# Nanobody variants against a stress responsive A/B barrel domain

The target is the Stress responsive A/B Barrel Domain from Eubacteriales.

Target sequence: MKHYIIVKFTEGTDVRALAGPVRGIFEETLKIPGIHDLAIRTSNSDRANRYDLMIILDMEKEALAAYDVSEPHLRWKKEYGDRIEKKAIFDCDE

Starting nanobody, numbered sequentially along the chain: EVQLVESGGGLVQPGGSLTLSCAASGFTLSNYVVAWYRQAPGKKRELVAGIFPSGTTYYMDSVKGRFTISRDNAKNSVYLQMNSLRAEDTAVYYCATGVRNYYGGRGRSTTLWGQGTLVTVSS

Modelled complex:
Amino acid sequence: MKHYIIVKFTEGTDVRALAGPVRGIFEETLKIPGIHDLAIRTSNSDRANRYDLMIILDMEKEALAAYDVSEPHLRWKKEYGDRIEKKAIFDCDE
Amino acid sequence: EVQLVESGGGLVQPGGSLTLSCAASGFTLSNYVVAWYRQAPGKKRELVAGIFPSGTTYYMDSVKGRFTISRDNAKNSVYLQMNSLRAEDTAVYYCATGVRNYYGGRGRSTTLWGQGTLVTVSS
Repeated sequence: MKHYIIVKFTEGTDVRALAGPVRGIFEETLKIPGIHDLAIRTSNSDRANRYDLMIILDMEKEALAAYDVSEPHLRWKKEYGDRIEKKAIFDCDE
Repeated sequence: EVQLVESGGGLVQPGGSLTLSCAASGFTLSNYVVAWYRQAPGKKRELVAGIFPSGTTYYMDSVKGRFTISRDNAKNSVYLQMNSLRAEDTAVYYCATGVRNYYGGRGRSTTLWGQGTLVTVSS
């Protein structure tokens, strides 16, 4: 499956400066059995009603429970949670 | 050649205890997340517990308070202490870790599974 984390940060956030540190956090998830690949995308649009960052985990569905309680997931929420204005989660079979 | 080998399975009465071992060879476990899974006959493989390099642990609700996962980096091993065993804990137990696949220069991770050890809880 693919697990998508799609976020919009609060106004004034330098999203390009965050991409490296965020990648460092999520690369630790690749150590979890069943999590196979990581992709991170930043938005190229200044238009309204857009998200800023998309994090994609290519993983086995059974690994989601381990991800949810994992140190990198908790660190993501702790370090960036207050800066997230909107978040969408999308899971699909591809 | 890299591998994980489980041991310590056996027959035990309800309420009894067992300790499972997961030993790595061909690589050092200290930087890896290690998880225990189990598979009962006719059922899907399910997560039991895991341990991160930091020592942070996680458990499924069905085993919390009864099972303890631990790591001994000096022995390149992870352990699952199983207490207060019940009939529904009967399964083949597997340890697993995520191993980076460097073939073709990509950072993809694959799951390395052990061969499993059978735990039977019966009167």

All structures and binding outcomes here are computed predictions, untested by experiment.

## 1. N31D and R100G

Binder N31 in CDR1 grazes target K31, and R100 in CDR3 grazes target L30. Do N31D and R100G leave predicted binding better or worse?

Result: Neither; it looks about equal, so the starting design remains the parent sequence. D31 still grazes target K31, and G100 has no stable contact. New contacts elsewhere, with target E27, P33 and L38, bring no net gain.

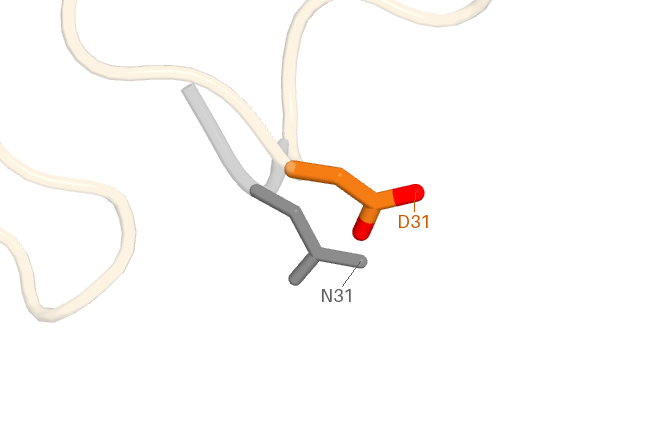
N31D, with the old side chain gray and the new one orange; target residues, blue in close-ups, are too distant to appear here. Each close-up shows one of several predicted models, with close polar atoms joined by dashes; a bond that most other predictions lack is treated as absent in the text.

## 2. R108E and S109A

In CDR3, R108 forms salt bridges with target D37 and D58, while S109 hydrogen-bonds to target L30 and H36. Do R108E and S109A give better predicted affinity?

Result: No, poorer affinity. No reliable binding arrangement emerges. Glutamate probably repels the target's aspartates, and alanine lacks serine's hydroxyl, but the two effects cannot be separated.

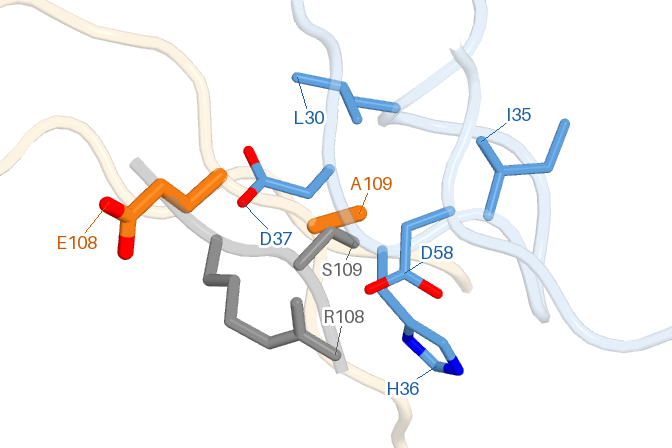
R108E and S109A overlaid on the parent pose, with target L30, H36, D37 and D58.

## 3. T111K

Binder T111 in CDR3 rests against target P33 and hydrogen-bonds to the backbone of target G34. How does T111K change predicted affinity?

Result: It probably lowers it greatly. The binder has no convincing placement. Losing threonine's hydrogen bond may remove an anchor that this parent sequence needs.

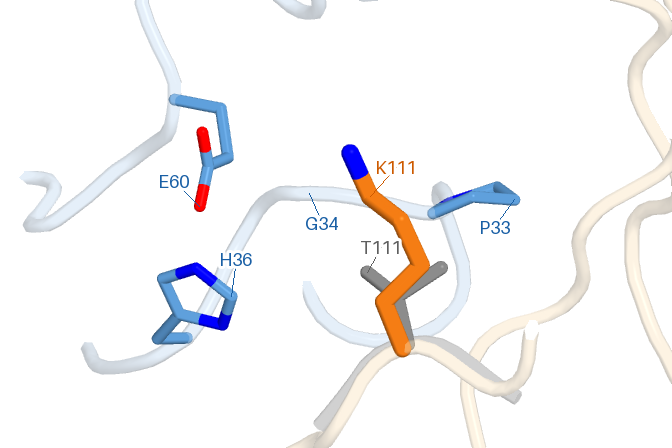
T111K beside target P33, G34, H36 and E60.

## 4. V33W and R108Y

V33 in CDR1 sits against target K31, I32 and P33, and binder R108 pairs with target D37 and D58. With V33W and R108Y, would the binder be expected to hold on more firmly?

Result: No, far less firmly. The modelled complex is uncertain. Tryptophan may be too bulky for valine's space, and tyrosine cannot form the salt bridges; either could be responsible.

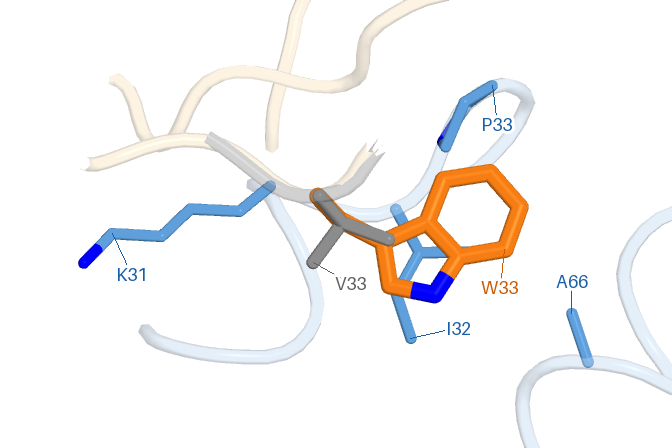
V33W overlaid on the parent pose, with target K31, I32, P33 and A66.

## 5. G98A and G107L

Two CDR3 glycines only brush the target, G98 at target L30 through P33 and G107 at target L30 and H36. Are G98A and G107L a predicted upgrade for binding?

Result: Yes, a large one, and this variant becomes the parent sequence. A98 fits against target K31, I32 and P33, while L107 covers target E27 and L30. Among other shifts, binder R100 gains a hydrogen bond to the target's E27 backbone, and T111 loses its bond to target G34. Both mutations plausibly fill space and stiffen the loop, though their shares are unknown.

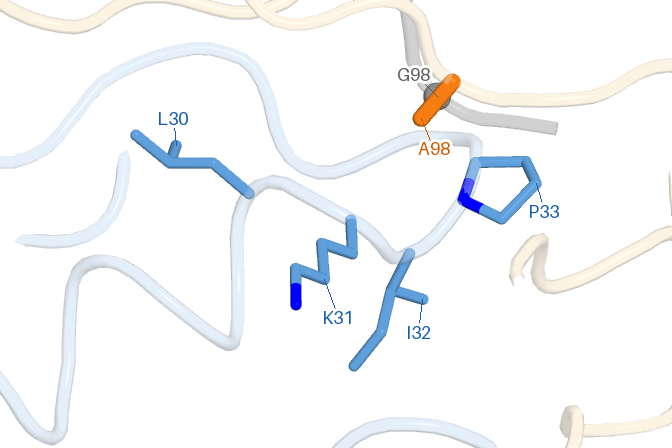
G98A beside target L30, K31, I32 and P33.

## 6. T56D

T56 in CDR2 leans on target V69. Does T56D cost anything in predicted binding?

Result: Yes, a great deal is lost. The binder adopts a different pose, with D56 forming a salt bridge to target R75 and touching target K78. A charge probably suits the nonpolar valine contact poorly, and the new pairing does not compensate.

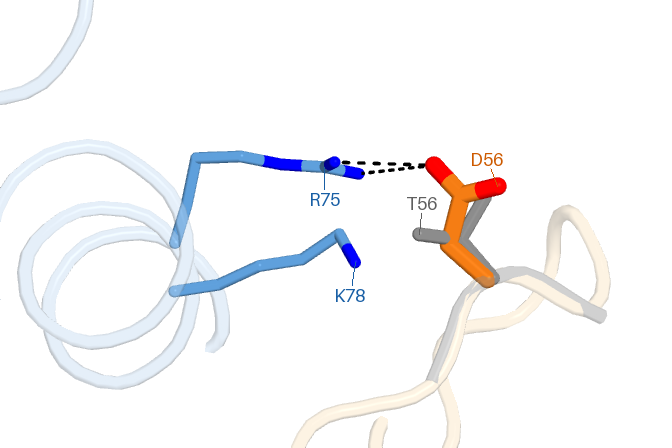
T56D with target R75 and K78, the parent binder overlaid on the variant's pose.

## 7. R106T and T111Q

R106 in CDR3 forms a salt bridge with target D37, and binder T111 now only skims target G34 and H36. Do R106T and T111Q leave predicted binding better or worse?

Result: Much worse. No dependable pose is found. The lost positive charge or a poorly fitting glutamine could contribute, but neither is tested alone here.

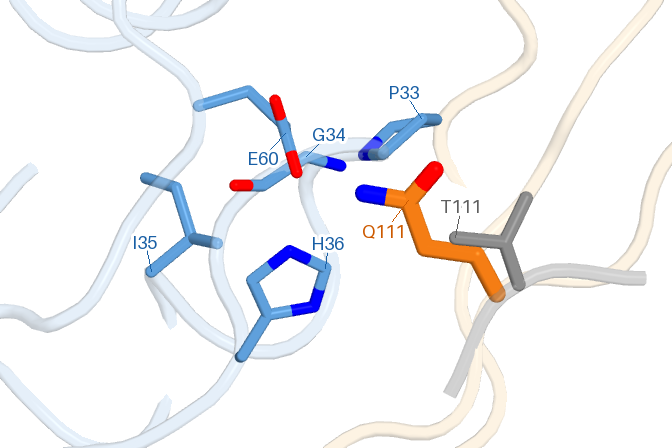
T111Q near target P33, G34, H36 and E60.

## 8. L107D and S109K

Binder L107 lies against target E27 and L30, and binder S109 hydrogen-bonds to target L30 and H36. Do L107D and S109K give better predicted affinity than the parent sequence has?

Result: No, far poorer affinity. The binder cannot be placed reliably. Aspartate likely trades nonpolar contact for repulsion from target E27, while lysine may crowd serine's site.

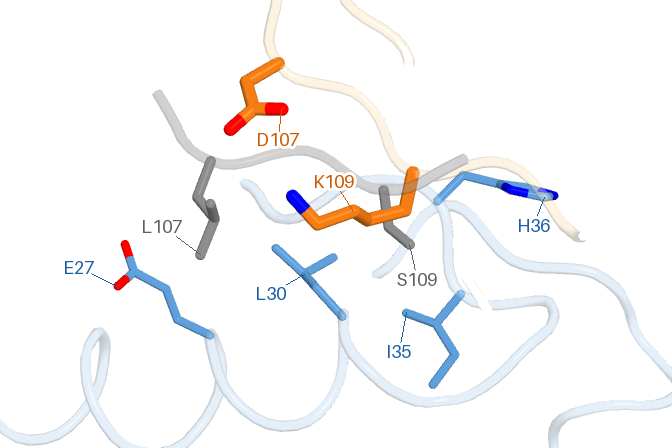
L107D and S109K with target E27, L30, I35 and H36.

## 9. S109W

Binder S109 bonds through its hydroxyl to the target's L30 backbone, and through its own backbone to target H36. How does S109W change predicted affinity?

Result: It probably lowers it sharply. W109 keeps the bonds to target H36 and touches target L30 and K31, but the hydroxyl's bond is gone. Binder A98 loses its packing against target I32 and P33, and R100 its bond to target E27. The large ring seems to disturb the seating of CDR3.

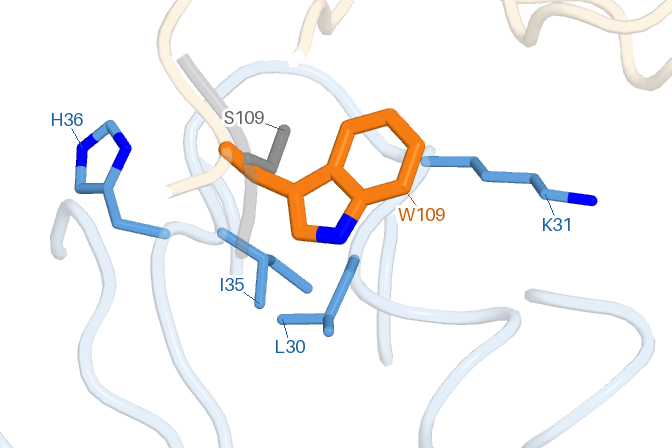
S109W among target L30, K31, I35 and H36.

## 10. T97M and N101Y

In CDR3, T97 lightly touches target P33, and N101 has no lasting target contact. With T97M and N101Y, would the binder be expected to hold on more firmly?

Result: Yes, more firmly, and both mutations join the parent sequence. M97 still only grazes target P33, and Y101 finds no consistent partner. The contacts do not explain the gain.

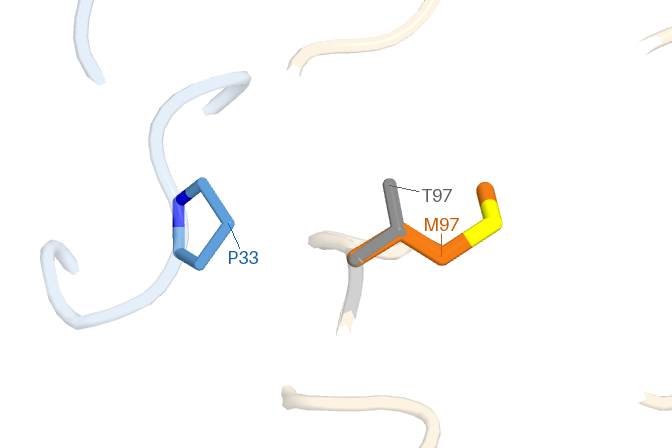
T97M next to target P33.

## 11. T111D

Binder T111 makes only glancing contact with target G34 and H36. Is T111D a predicted upgrade for binding?

Result: No, it is a sideways move and is not kept. D111 meets target P33 and hydrogen-bonds to the target's G34 backbone. The cost of partly burying a charge may cancel these gains.

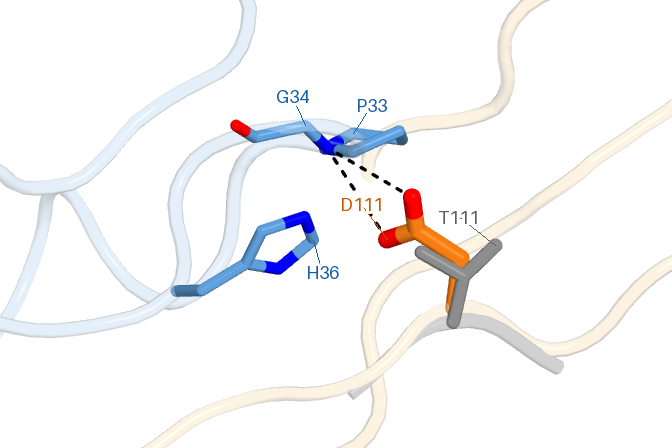
T111D beside target P33, G34 and H36.

## 12. F52Y

F52 in CDR2 nestles among target I32, A66, V69 and S70. Does F52Y cost anything in predicted binding?

Result: Yes, binding weakens. Y52 instead contacts target E71 and hydrogen-bonds to its backbone, while binder T56 also trades target V69 for E71. The added hydroxyl probably draws the ring out of a mostly nonpolar patch that suits phenylalanine.

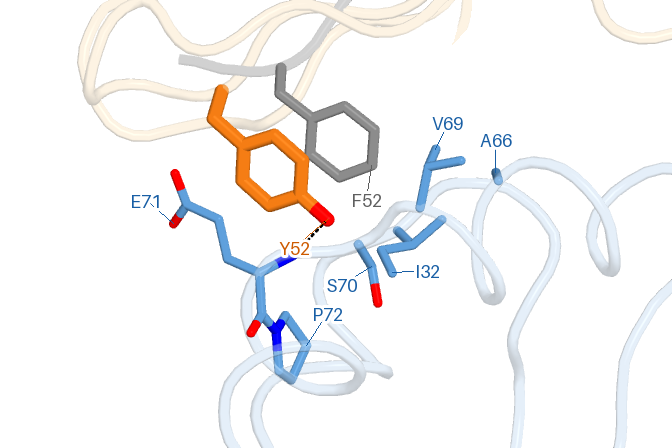
F52Y with target I32, A66, V69, S70 and E71.

## 13. A96W and A98W

In CDR3, A96 brushes target P33, and A98 presses against target K31 and P33. Do A96W and A98W leave predicted binding better or worse?

Result: Far worse. No credible complex emerges. There is probably too little room around target P33 for two indole rings in place of methyl groups.

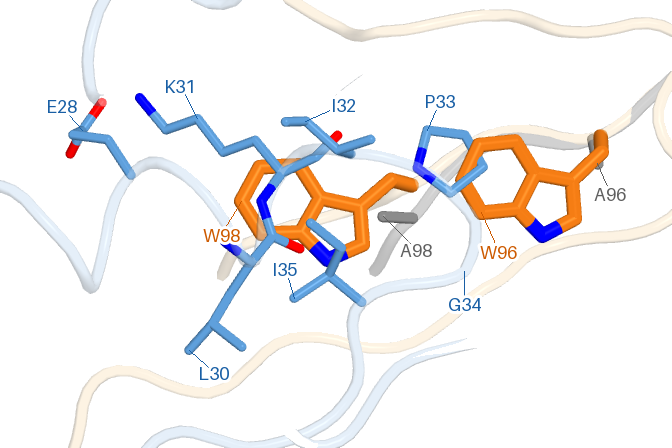
A96W and A98W overlaid on the parent pose, with target E28 and L30 through I35.

## 14. S54D and L107G

S54 in CDR2 has no regular target contact, whereas binder L107 covers target E27 and L30. Do S54D and L107G give better predicted affinity?

Result: No, much poorer affinity. D54 also lacks a partner, G107 merely skims target L30 and D37, and binder R100 loses its bond to target E27. Lost leucine packing is the likelier cause, although the added negative charge may also matter.

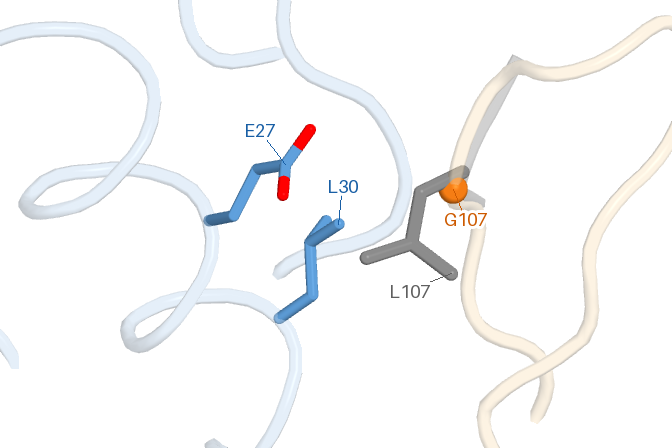
L107G beside target E27 and L30.

## 15. R106Y

Binder R106 pairs with target D37 but also lies near the positively charged target R41. How does R106Y change predicted affinity?

Result: It probably leaves it unchanged, and the parent sequence stays. Y106 has no stable contact, while framework Y37 and M60 reach target E60 and E62, respectively. Relief from repulsion may offset the lost salt bridge.

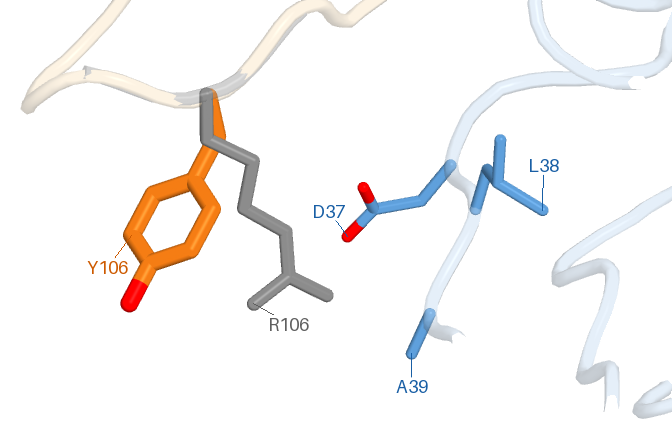
R106Y near target D37, L38 and A39.

## 16. V33I and R100A

Binder V33 touches target P33. Binder R100 now bonds to the target's E27 backbone, pairs with target E28 and lies along target L30 and K31. With V33I and R100A, would the binder be expected to hold on more firmly?

Result: No, less firmly. I33 reaches target K31, I32 and P33, but A100 keeps none of arginine's contacts, and binder F52 loses target I32 and A66. Removing arginine plausibly hurts, though isoleucine could also displace its neighbors.

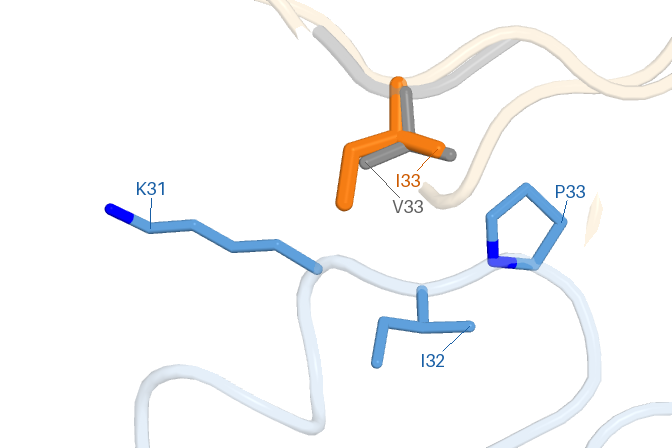
V33I with target K31, I32 and P33.

## 17. T111K

In the current parent sequence, binder T111 only grazes target G34 and H36. Is T111K a predicted upgrade for binding here?

Result: Yes, it is an upgrade and is carried forward. K111 lies against target P33 and forms a salt bridge with target E60. Framework Y37 and M60 gain contacts with target E60 and E62, while binder S109 gives up a bond to target H36.

The same mutation does much harm in variant 3, where threonine has a hydrogen bond to lose. The intervening CDR3 mutations may have reseated the loop so that lysine now fits.

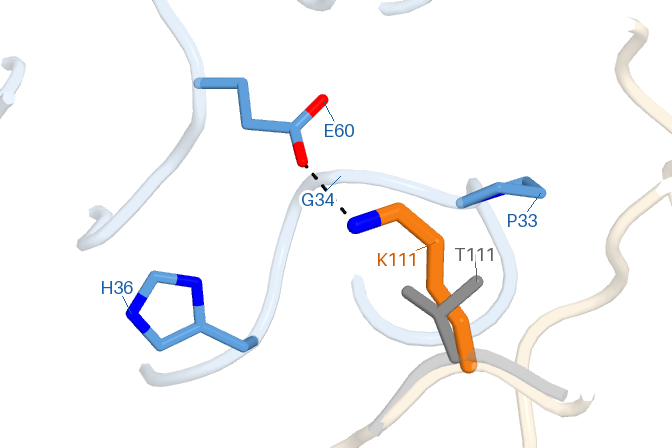
T111K among target P33, G34, H36 and E60.

## 18. S109P

Binder S109 still hydrogen-bonds to the backbones of target L30 and H36. Does S109P cost anything in predicted binding?

Result: Yes, the loss is large. The binder's position becomes uncertain. Proline has neither a hydroxyl nor a backbone NH, so it probably breaks these bonds, and it may also bend the loop.

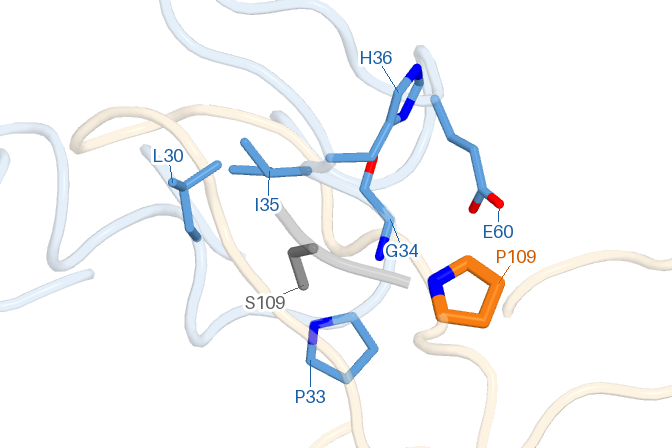
S109P overlaid on the parent pose, with target L30, P33, G34, I35 and H36.

## What does this target want from a binder?

Variant 17 is the best overall, carrying T97M, G98A, N101Y, G107L and T111K. Its modelled interface is confident, and its predicted binding is far better than the starting design's.

Final sequence: EVQLVESGGGLVQPGGSLTLSCAASGFTLSNYVVAWYRQAPGKKRELVAGIFPSGTTYYMDSVKGRFTISRDNAKNSVYLQMNSLRAEDTAVYYCAMAVRYYYGGRLRSTKLWGQGTLVTVSS

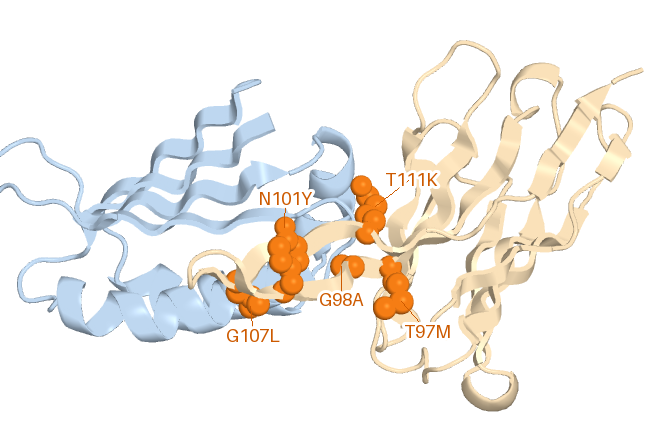
The final complex, with the target pale blue, the binder pale orange and side chains that differ from the start as orange spheres.

The predictions favor close packing along target E27 through P33, with compact binder residues V33, A35 and A98 around target P33 and a leucine at binder position 107 over target E27 and L30. They favor serine at 109, small and able to hydrogen-bond to the target backbone. Against the target helix around A66 and V69, they prefer nonpolar F52 and uncharged T56, with binder Y58 packing alongside.

Long, positive binder side chains appear useful at particular sites: R108 at target D37, R100 at the target's E27 backbone, and K111 at target E60. The last two seem to depend on the rest of CDR3, while binder R106 can give way to tyrosine. The M97 and Y101 pair is also favored, for unclear reasons.

The predictions disfavor tryptophan or proline at binder position 109, aspartate at 56 and tyrosine at 52. Paired mutations also caution against tryptophans around target P33 and acidic residues at binder positions 107 and 108. A new hydrogen bond or salt bridge is not expected to help when it displaces good packing.